Engineer: The target is a bacterial protein containing a bifunctional deaminase-reductase C-terminal domain, and the binder is a nanobody.

Target sequence: MERADVLDWRGALRRAAVPRAGQGDARTPGSLTPVTVYPDLEFPAAPPERPYVFINMVSTIDGKTISGERHEPVTQLGSRRDHATMHDLERHVQAILIGAETVRATPVINWPAGVLRLAASRTGRLDPNASFFQCSTGEAWVVLPQDAVAAATPGLPLWPVGQSEVDWETFLRELRIHKKVTHLLVEGGSEINAEFLRRDLVDELFLTLAPKIRLGRDLPTYAGGEPLPPGHLMNFDLVSCRPVENEVFLRYRRRTA

Starting nanobody: QVQLVESVGGLVQPGDSLRLSCAASGPSPFPPVVAWFRQVPGKEREFVSHINFRRSTKYADSVEGRFTISRDSAKRTVYLQMNTLAPEDTAAYYCAASRIYADGMTRPEDYDSWGQGTLVTVSS

In silico complex, binder last:
Amino acid sequence: MERADVLDWRGALRRAAVPRAGQGDARTPGSLTPVTVYPDLEFPAAPPERPYVFINMVSTIDGKTISGERHEPVTQLGSRRDHATMHDLERHVQAILIGAETVRATPVINWPAGVLRLAASRTGRLDPNASFFQCSTGEAWVVLPQDAVAAATPGLPLWPVGQSEVDWETFLRELRIHKKVTHLLVEGGSEINAEFLRRDLVDELFLTLAPKIRLGRDLPTYAGGEPLPPGHLMNFDLVSCRPVENEVFLRYRRRTA
Amino acid sequence: QVQLVESVGGLVQPGDSLRLSCAASGPSPFPPVVAWFRQVPGKEREFVSHINFRRSTKYADSVEGRFTISRDSAKRTVYLQMNTLAPEDTAAYYCAASRIYADGMTRPEDYDSWGQGTLVTVSS
């Protein structure tokens, strides 16, 4: 299986030489122990009838989550350290959910063995040959509304829930109770993040700010979707903020509503 | 679009309890927030309580400690338990819901679906 663009051969040759000597808050120089962005990572206990849910995303300083055009394969915004933190977070969950656009844009899925792979899709139209469905370990499911089942791509492993739209509350309950998932990671894209946020389904947000500007009035952000009602916001408390070189790693927890 | 149906209210005596229910029907998912409002003729609708998916609750000061809101997602129903009812609780009670949750949400314009209302009368 060809690995697409996970490792830039030029980047491997050159990045160690870049004078990013702004190593300020890095751990002791010369230590064999790498700097840990989320030391002692722990989550509160999951509720009895739903998973603990968190989002992890990287964005530019101006909040954009892609460097190319929409619908193109995902290109890397974050550093190797950001990718390492993403994989560390992925080891703390029993299921990972991404939107259909992200499935299409992600040629290689490299998640821990045994993690449930979940794709959100309004239509159930995805390529059954995608890496997402072809991994040899664990289960994969397409979460879609019942009304979409008849027109879904043949051969996909379907999880219908809700009638005209996905019923995310019911899905989360089924996931917790029947699949024993206590922790769910949502890794975008922008639309699935917004869907979870606007229904108040998210317990924590992880955000890496890459030291870059993308611009683009219409490019996706951390979360798009319909705006909240005028005059209202959703509030979060800062759990940790860790600058490492020119990246900033942020963790927020949903303030009690 | 979700349709909301309140239970039948009633006529009760001061000090009595009454439980209202609001059931959501239709092909749309159970809303992330459901609220109760009440209205006395000639006055604007007044916020009573709401509950979200996380079962986080908010109450108007006038009912806190006496009213309890709860959510049964399997039955797609929200309940309002009203204890220690007084004549000033006499009103038409309305169930409301929104497809979008945000902090606060105590104004009628924050909600996009409404029940028909049910009358609760507390005699003097």

Where is the site?

Analyst: It spans helices and loops rich in charged residues, mostly in the target's C-terminal half. Numbering runs sequentially along each chain, with no antibody scheme. All structures and binding changes here are computed predictions rather than laboratory measurements.

Engineer: The binder's Phe53, in CDR2, packs against target Arg50, Glu169, Leu172 and Leu201. Does Phe53→Leu reduce affinity?

Analyst: No, predicted affinity increases, and this mutant becomes the baseline. Leucine keeps target Glu169 and Leu201, gives up Arg50 and Leu172, and reaches Arg199. It may simply fit more comfortably, though the contacts don't show why.

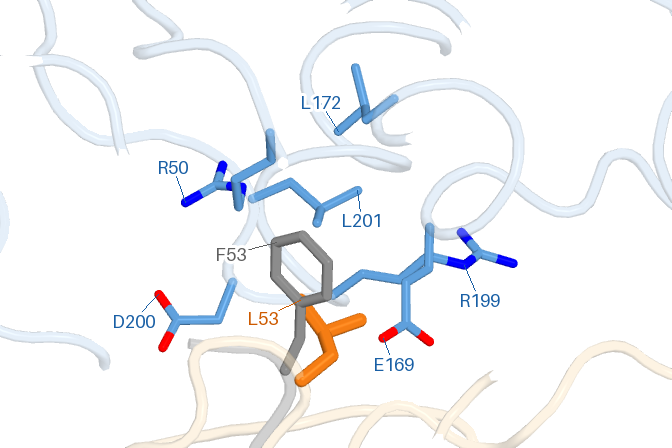
Phe53→Leu near target Arg50, Glu169, Arg199 and Leu201, with the old side chain gray, the new one orange and target residues blue. These views use one predicted model apiece and draw its polar contacts as dashes; some don't hold up in repeat predictions, and the text doesn't count them.

Engineer: Ala102, in CDR3, rests on target Leu228 and His232. Does Ala102→Tyr strengthen the hold?

Analyst: No, modelled binding weakens. The ring adds target Pro229, but elsewhere salt bridges form while hydrogen bonds to target Ser164 and Asp200 disappear. The extra bulk may shift the binder unfavorably.

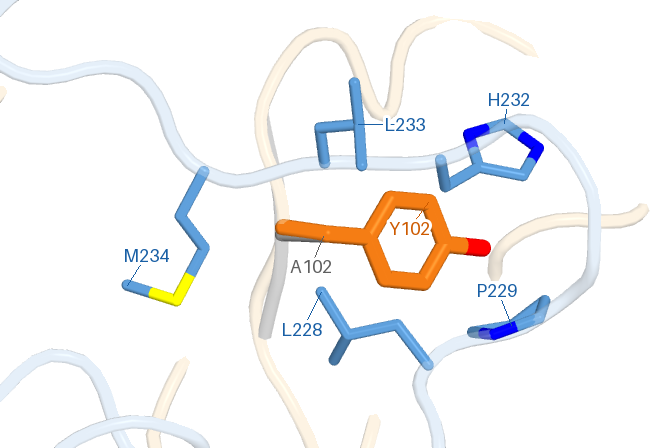
Ala102→Tyr beside target Leu228, Pro229 and His232.

Engineer: In CDR2, Asn52 hydrogen-bonds to target Asp200, while Leu53 contacts Glu169, Arg199 and Leu201. Does Asn52→Ser/Leu53→Tyr/Ala102→Tyr gain affinity?

Analyst: Yes, predicted affinity improves, and all three enter the baseline. Ser52 keeps the hydrogen bond, Tyr53 covers target Arg50, Glu169, Leu172, Asp200 and Leu201, and Tyr102 again adds Pro229. Since Tyr102 hurts alone, the CDR2 changes probably outweigh or accommodate it, but neither can be credited individually.

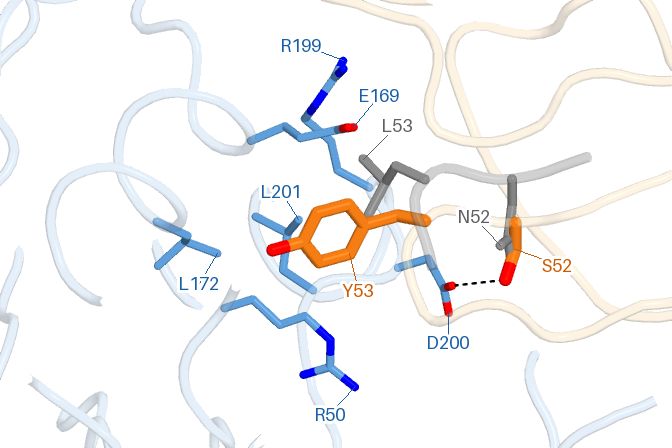
Leu53→Tyr and Asn52→Ser among target Arg50, Glu169, Asp200 and Leu201.

Engineer: Pro27 in CDR1 touches target Gln163, and Arg55 in CDR2 has no stable partner. Tyr101 in CDR3 lies on target Asp200 and bonds backbone to backbone with Arg198. Is Pro27→His/Arg55→Ser/Tyr101→Lys an improvement?

Analyst: No, a predicted regression. The contacts persist, but Lys101 puts a positive charge near target Arg254. Repulsion is plausible, although the other mutations may contribute.

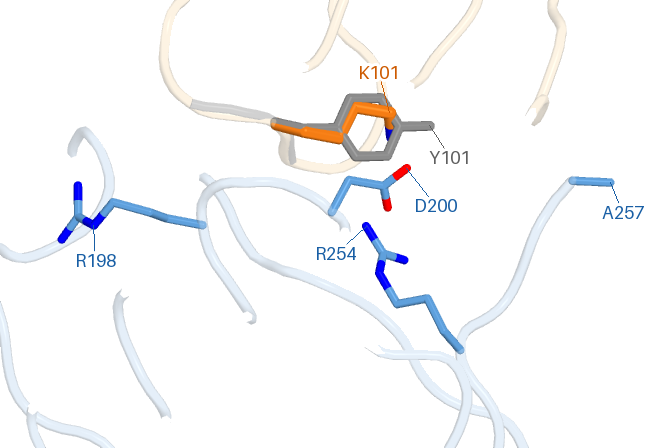
Tyr101→Lys near target Arg198, Asp200 and Arg254.

Engineer: Pro29 in CDR1 sits against target Glu165 and Asp167. Arg54 in CDR2 forms salt bridges with target Asp200 and Asp203 and hydrogen-bonds to the backbone of Val202. Evaluate Pro29→His/Arg54→Lys.

Analyst: Predicted affinity falls sharply, and no reliable pose emerges. Lysine keeps the charge but lacks arginine's broad guanidinium group, which can engage several partners at once. That may be the cause, though losing the rigid proline could matter too.

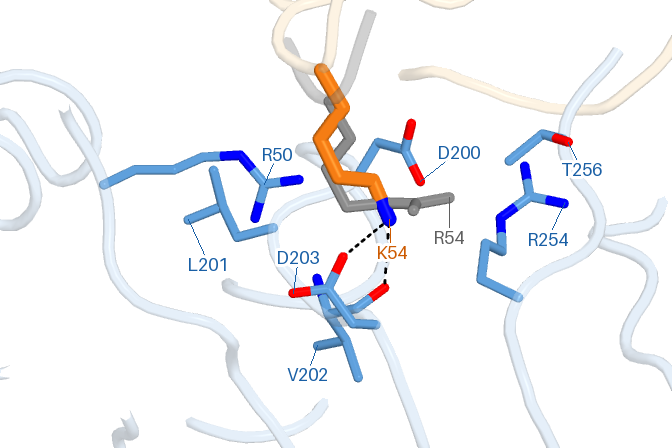
Arg54→Lys near target Asp200, Val202 and Asp203.

Engineer: Lys58 in CDR2 grazes target Ala257, and Ile100 in CDR3 packs against target Arg198. Does Lys58→Tyr/Ile100→Tyr weaken or strengthen the grip?

Analyst: It weakens the modelled grip. Tyr58 settles on target Ala257, and Tyr100 adds Leu228 while keeping Arg198. The added packing leaves the decline unexplained.

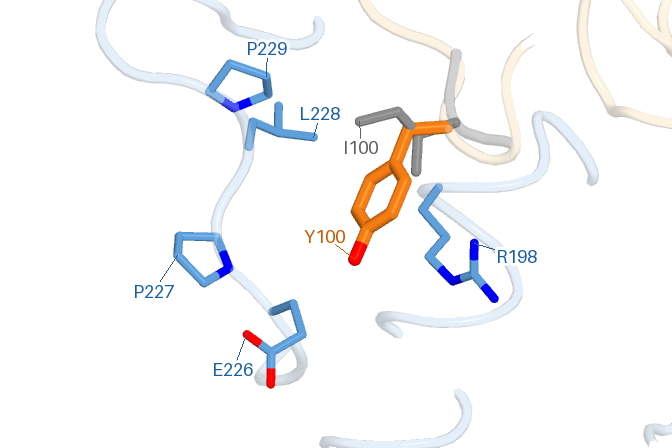
Ile100→Tyr beside target Arg198, Leu228 and Pro229.

Engineer: Asp110, in CDR3, only brushes target His232. Does Asp110→Glu reduce affinity?

Analyst: No, predicted affinity holds about steady, and the baseline keeps aspartate. Glutamate touches target His232 just as lightly, so an extra methylene at this edge probably matters little.

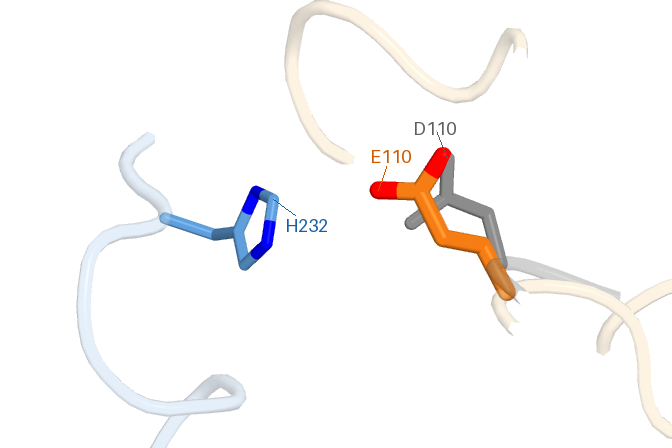
Asp110→Glu near target His232.

Engineer: Tyr53 lies among target Arg50, Glu169, Leu172, Asp200 and Leu201, and Arg99 in CDR3 forms a salt bridge with target Glu165. Does Tyr53→Phe/Arg99→Ile strengthen the hold?

Analyst: No, computed binding gets weaker. Phe53 keeps the same neighbors, while Ile99 loses the bridge and only skims target Arg198 and Arg199. The lost charge pair is a likely cause, but the missing hydroxyl may also count.

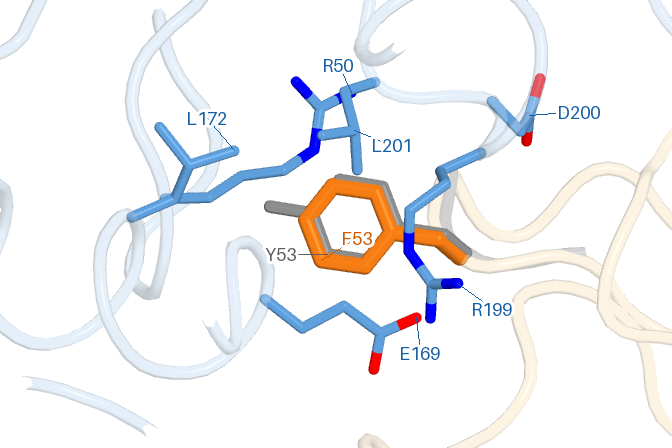
Tyr53→Phe among target Arg50, Glu169, Leu172 and Leu201.

Engineer: Arg54 and Tyr101 both contact target Asp200. Asp103, in CDR3, forms a salt bridge with target Arg254, hydrogen-bonds to Leu233 and Asn235, and packs on Met234. Does Arg54→Lys/Tyr101→Glu/Asp103→Thr gain affinity?

Analyst: No, predicted affinity drops steeply, with the binder's placement uncertain. Two polar networks are probably disturbed together, and Glu101 would bring negative charge near target Asp200. Their separate effects can't be resolved.

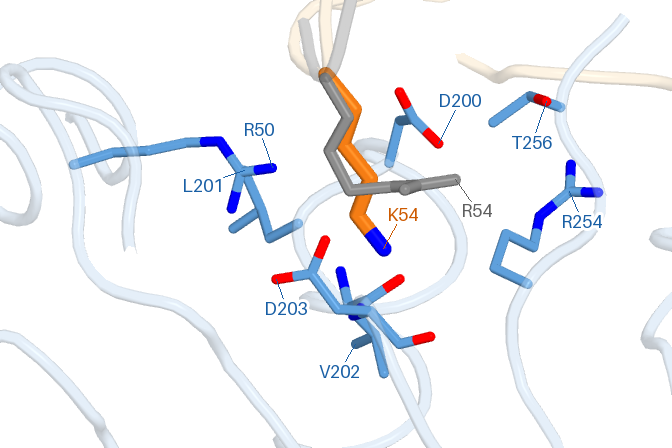
Arg54→Lys, overlaid on the baseline's pose, near target Asp200, Asp203 and Arg254.

Engineer: Tyr53 spans the patch around target Leu172 and Leu201. Is Tyr53→His an improvement?

Analyst: No, it is a large predicted regression, without a dependable pose. Leucine, which is also smaller than tyrosine, works here in an earlier baseline, so histidine's polarity may be the trouble beside those target leucines.

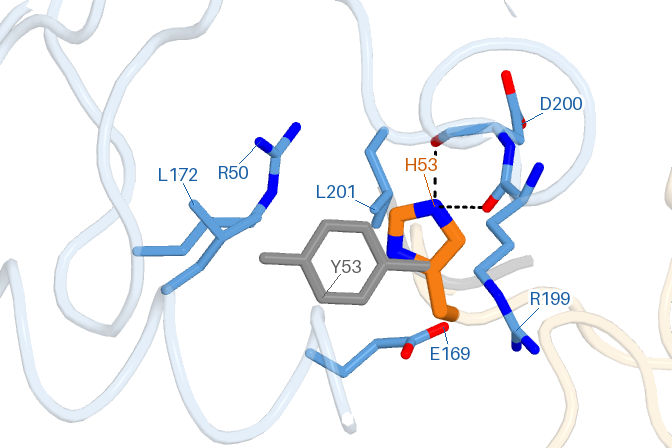
Tyr53→His near target Glu169, Leu172 and Leu201.

Engineer: Phe30, in CDR1, packs against target Glu169, and its backbone hydrogen-bonds to Arg199. Arg55 still has no lasting contact. Evaluate Phe30→Arg/Arg55→Tyr.

Analyst: Predicted affinity decreases. Arg30 keeps the backbone bond but loses the packing, and Tyr55 finds no partner. Binder Arg71 and Ser73 also lose their bonds to target Glu169, and binder Arg54 its bond to target Val202. The phenyl ring may help seat this region, though it isn't changed alone.

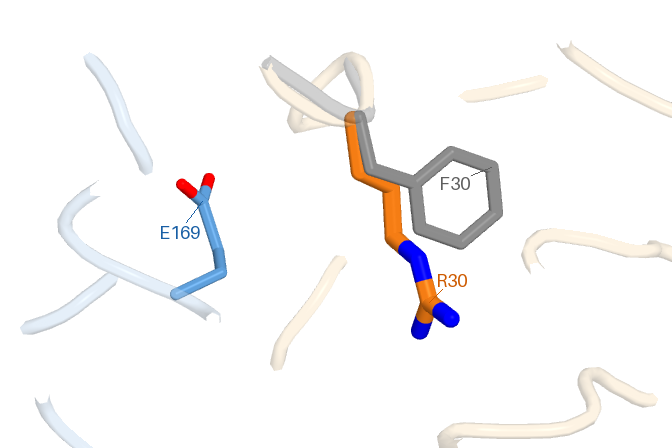
Phe30→Arg beside target Glu169.

Engineer: Asp103 links target Leu233, Asn235 and Arg254. Does Asp103→Tyr weaken or strengthen the grip?

Analyst: It greatly weakens the predicted grip, leaving no trustworthy pose. A bulky neutral ring cannot form the salt bridge and probably crowds the short hydrogen bonds around it.

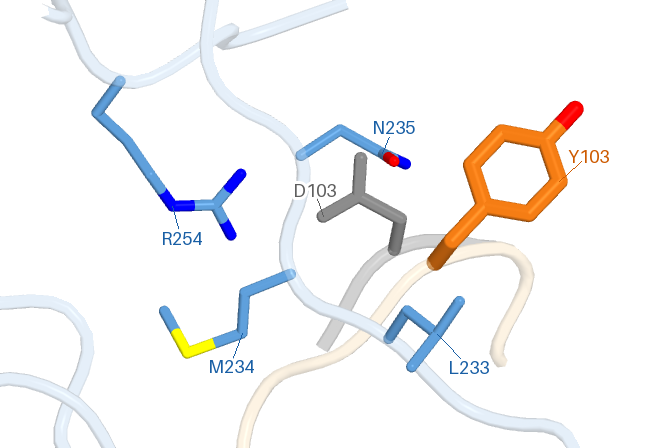
Asp103→Tyr near target Leu233, Asn235 and Arg254.

Engineer: Tyr101 rests on target Asp200, its backbone bonded to Arg198. Does Tyr101→Asn reduce affinity?

Analyst: Yes, predicted affinity decreases. Asparagine keeps both contacts and even adds a hydrogen bond to target Asp200, while binder Phe30 loses its packing on target Glu169. The ring's broad surface may be worth more than the new bond.

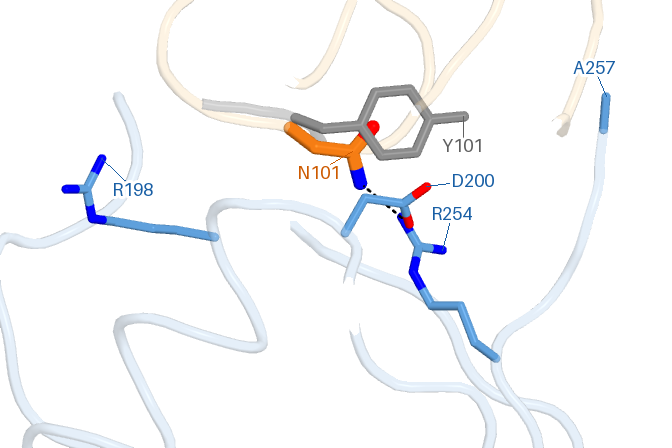
Tyr101→Asn near target Arg198 and Asp200.

Engineer: Back at Asp103, with its bridge to target Arg254, does Asp103→Met strengthen the hold?

Analyst: No, modelled binding is far weaker and the pose is unresolved. Methionine is flexible yet fares badly like tyrosine, suggesting that the carboxylate itself matters.

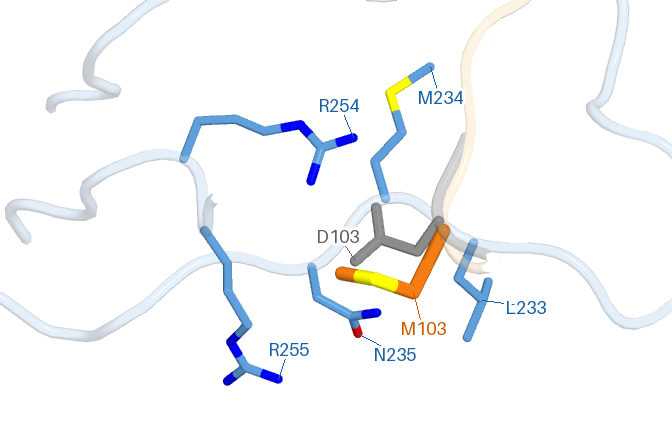
Asp103→Met, overlaid on the baseline's pose, near target Met234, Asn235 and Arg254.

Engineer: Phe30 contacts target Glu169 and Arg199, and Ser52 hydrogen-bonds to target Asp200. Does Phe30→Leu/Ser52→Asp gain affinity?

Analyst: No, predicted affinity falls heavily, with no convincing placement. Asp52 would set one carboxylate against another at target Asp200, a likely repulsion, though the loss of the ring at 30 may share the blame.

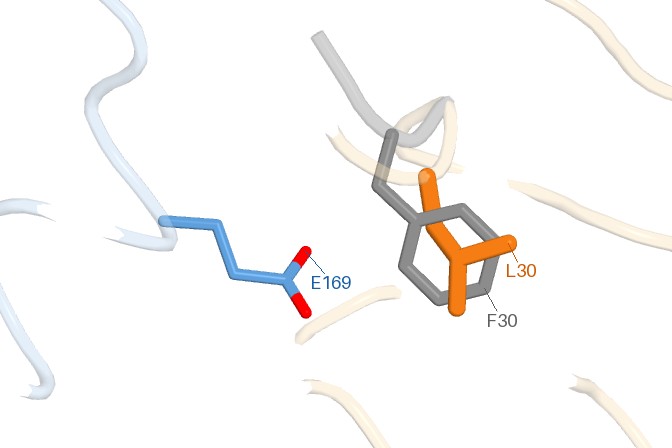
Phe30→Leu, overlaid on the baseline's pose, near target Glu169.

Engineer: Phe30 and Tyr53 both pack against target Glu169, and Lys58 skims target Ala257. Is Phe30→Gly/Tyr53→Asn/Lys58→Pro an improvement?

Analyst: No, it is a major predicted regression. Asn53 hydrogen-bonds to target Glu169 and Arg199 but loses Arg50 and Leu172. Gly30 retains only the backbone bond, and Pro58 has no steady contact. Removing two rings probably costs too much packing, and proline may distort the backbone.

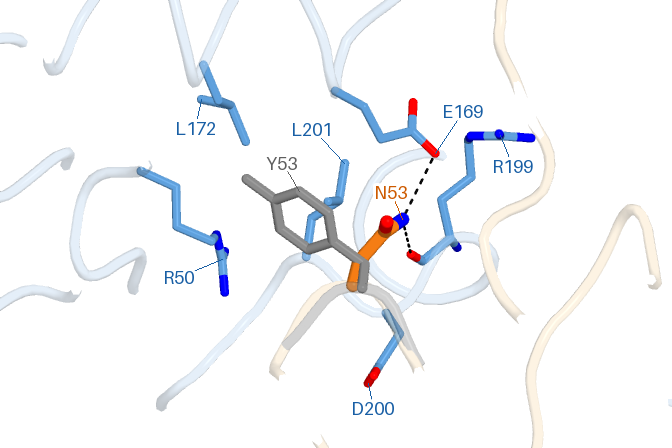
Tyr53→Asn near target Glu169, Arg199 and Leu201.

Engineer: Pro31 in CDR1 lightly touches target Arg199, and Arg107 in CDR3 has no persistent contact. Evaluate Pro31→Gln/Arg107→Thr.

Analyst: Predicted affinity increases, and both mutations are kept. Neither new residue contacts the target steadily. Instead, binder Ser28 gains a hydrogen bond to target Glu165, and Phe30 packs on target Arg199 and Leu201, while binder Pro29 leaves target Glu165 and Asp167. Replacing the proline may let CDR1 resettle, but Thr107 could contribute too.

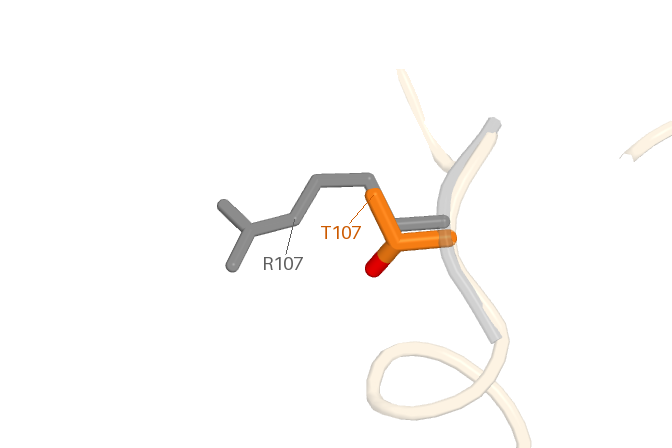
Arg107→Thr, with no target residue close enough to draw.

Engineer: Which design is best overall?

Analyst: That one, carrying Pro31→Gln/Asn52→Ser/Phe53→Tyr/Ala102→Tyr/Arg107→Thr. It is predicted to bind far better than the start, with a confidently modelled interface.

Final nanobody: QVQLVESVGGLVQPGDSLRLSCAASGPSPFQPVVAWFRQVPGKEREFVSHISYRRSTKYADSVEGRFTISRDSAKRTVYLQMNTLAPEDTAAYYCAASRIYYDGMTTPEDYDSWGQGTLVTVSS

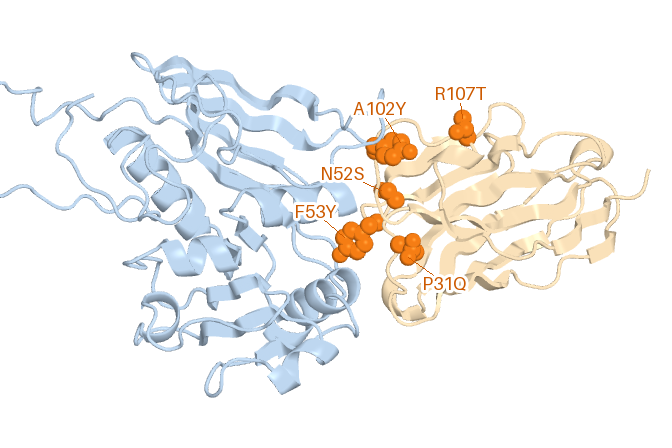
The final complex, with the target pale blue, the binder pale orange and side chains that differ from the start as orange spheres.

Engineer: What does this target want from a binder?

Analyst: The predictions favor two charged anchors: Asp103 against target Arg254 and Asn235, and Arg54 against target Asp200 and Asp203. The case for Asp103 is firmer, since Arg54 changes only alongside other residues. Position 53 suits a largely hydrophobic side chain over target Leu201, with tyrosine in the best design, and position 101 prefers tyrosine over target Asp200. Combined mutants also point to a neutral hydrogen-bond donor at 52, phenylalanine at 30, and arginine at 99 facing target Glu165.

The predictions argue against removing the charge at 103, putting small polar residues at 53 or 101 and, more tentatively, placing an acid beside target Asp200. Extra bulk at 100 or 102 is no sure gain, even when it adds contacts.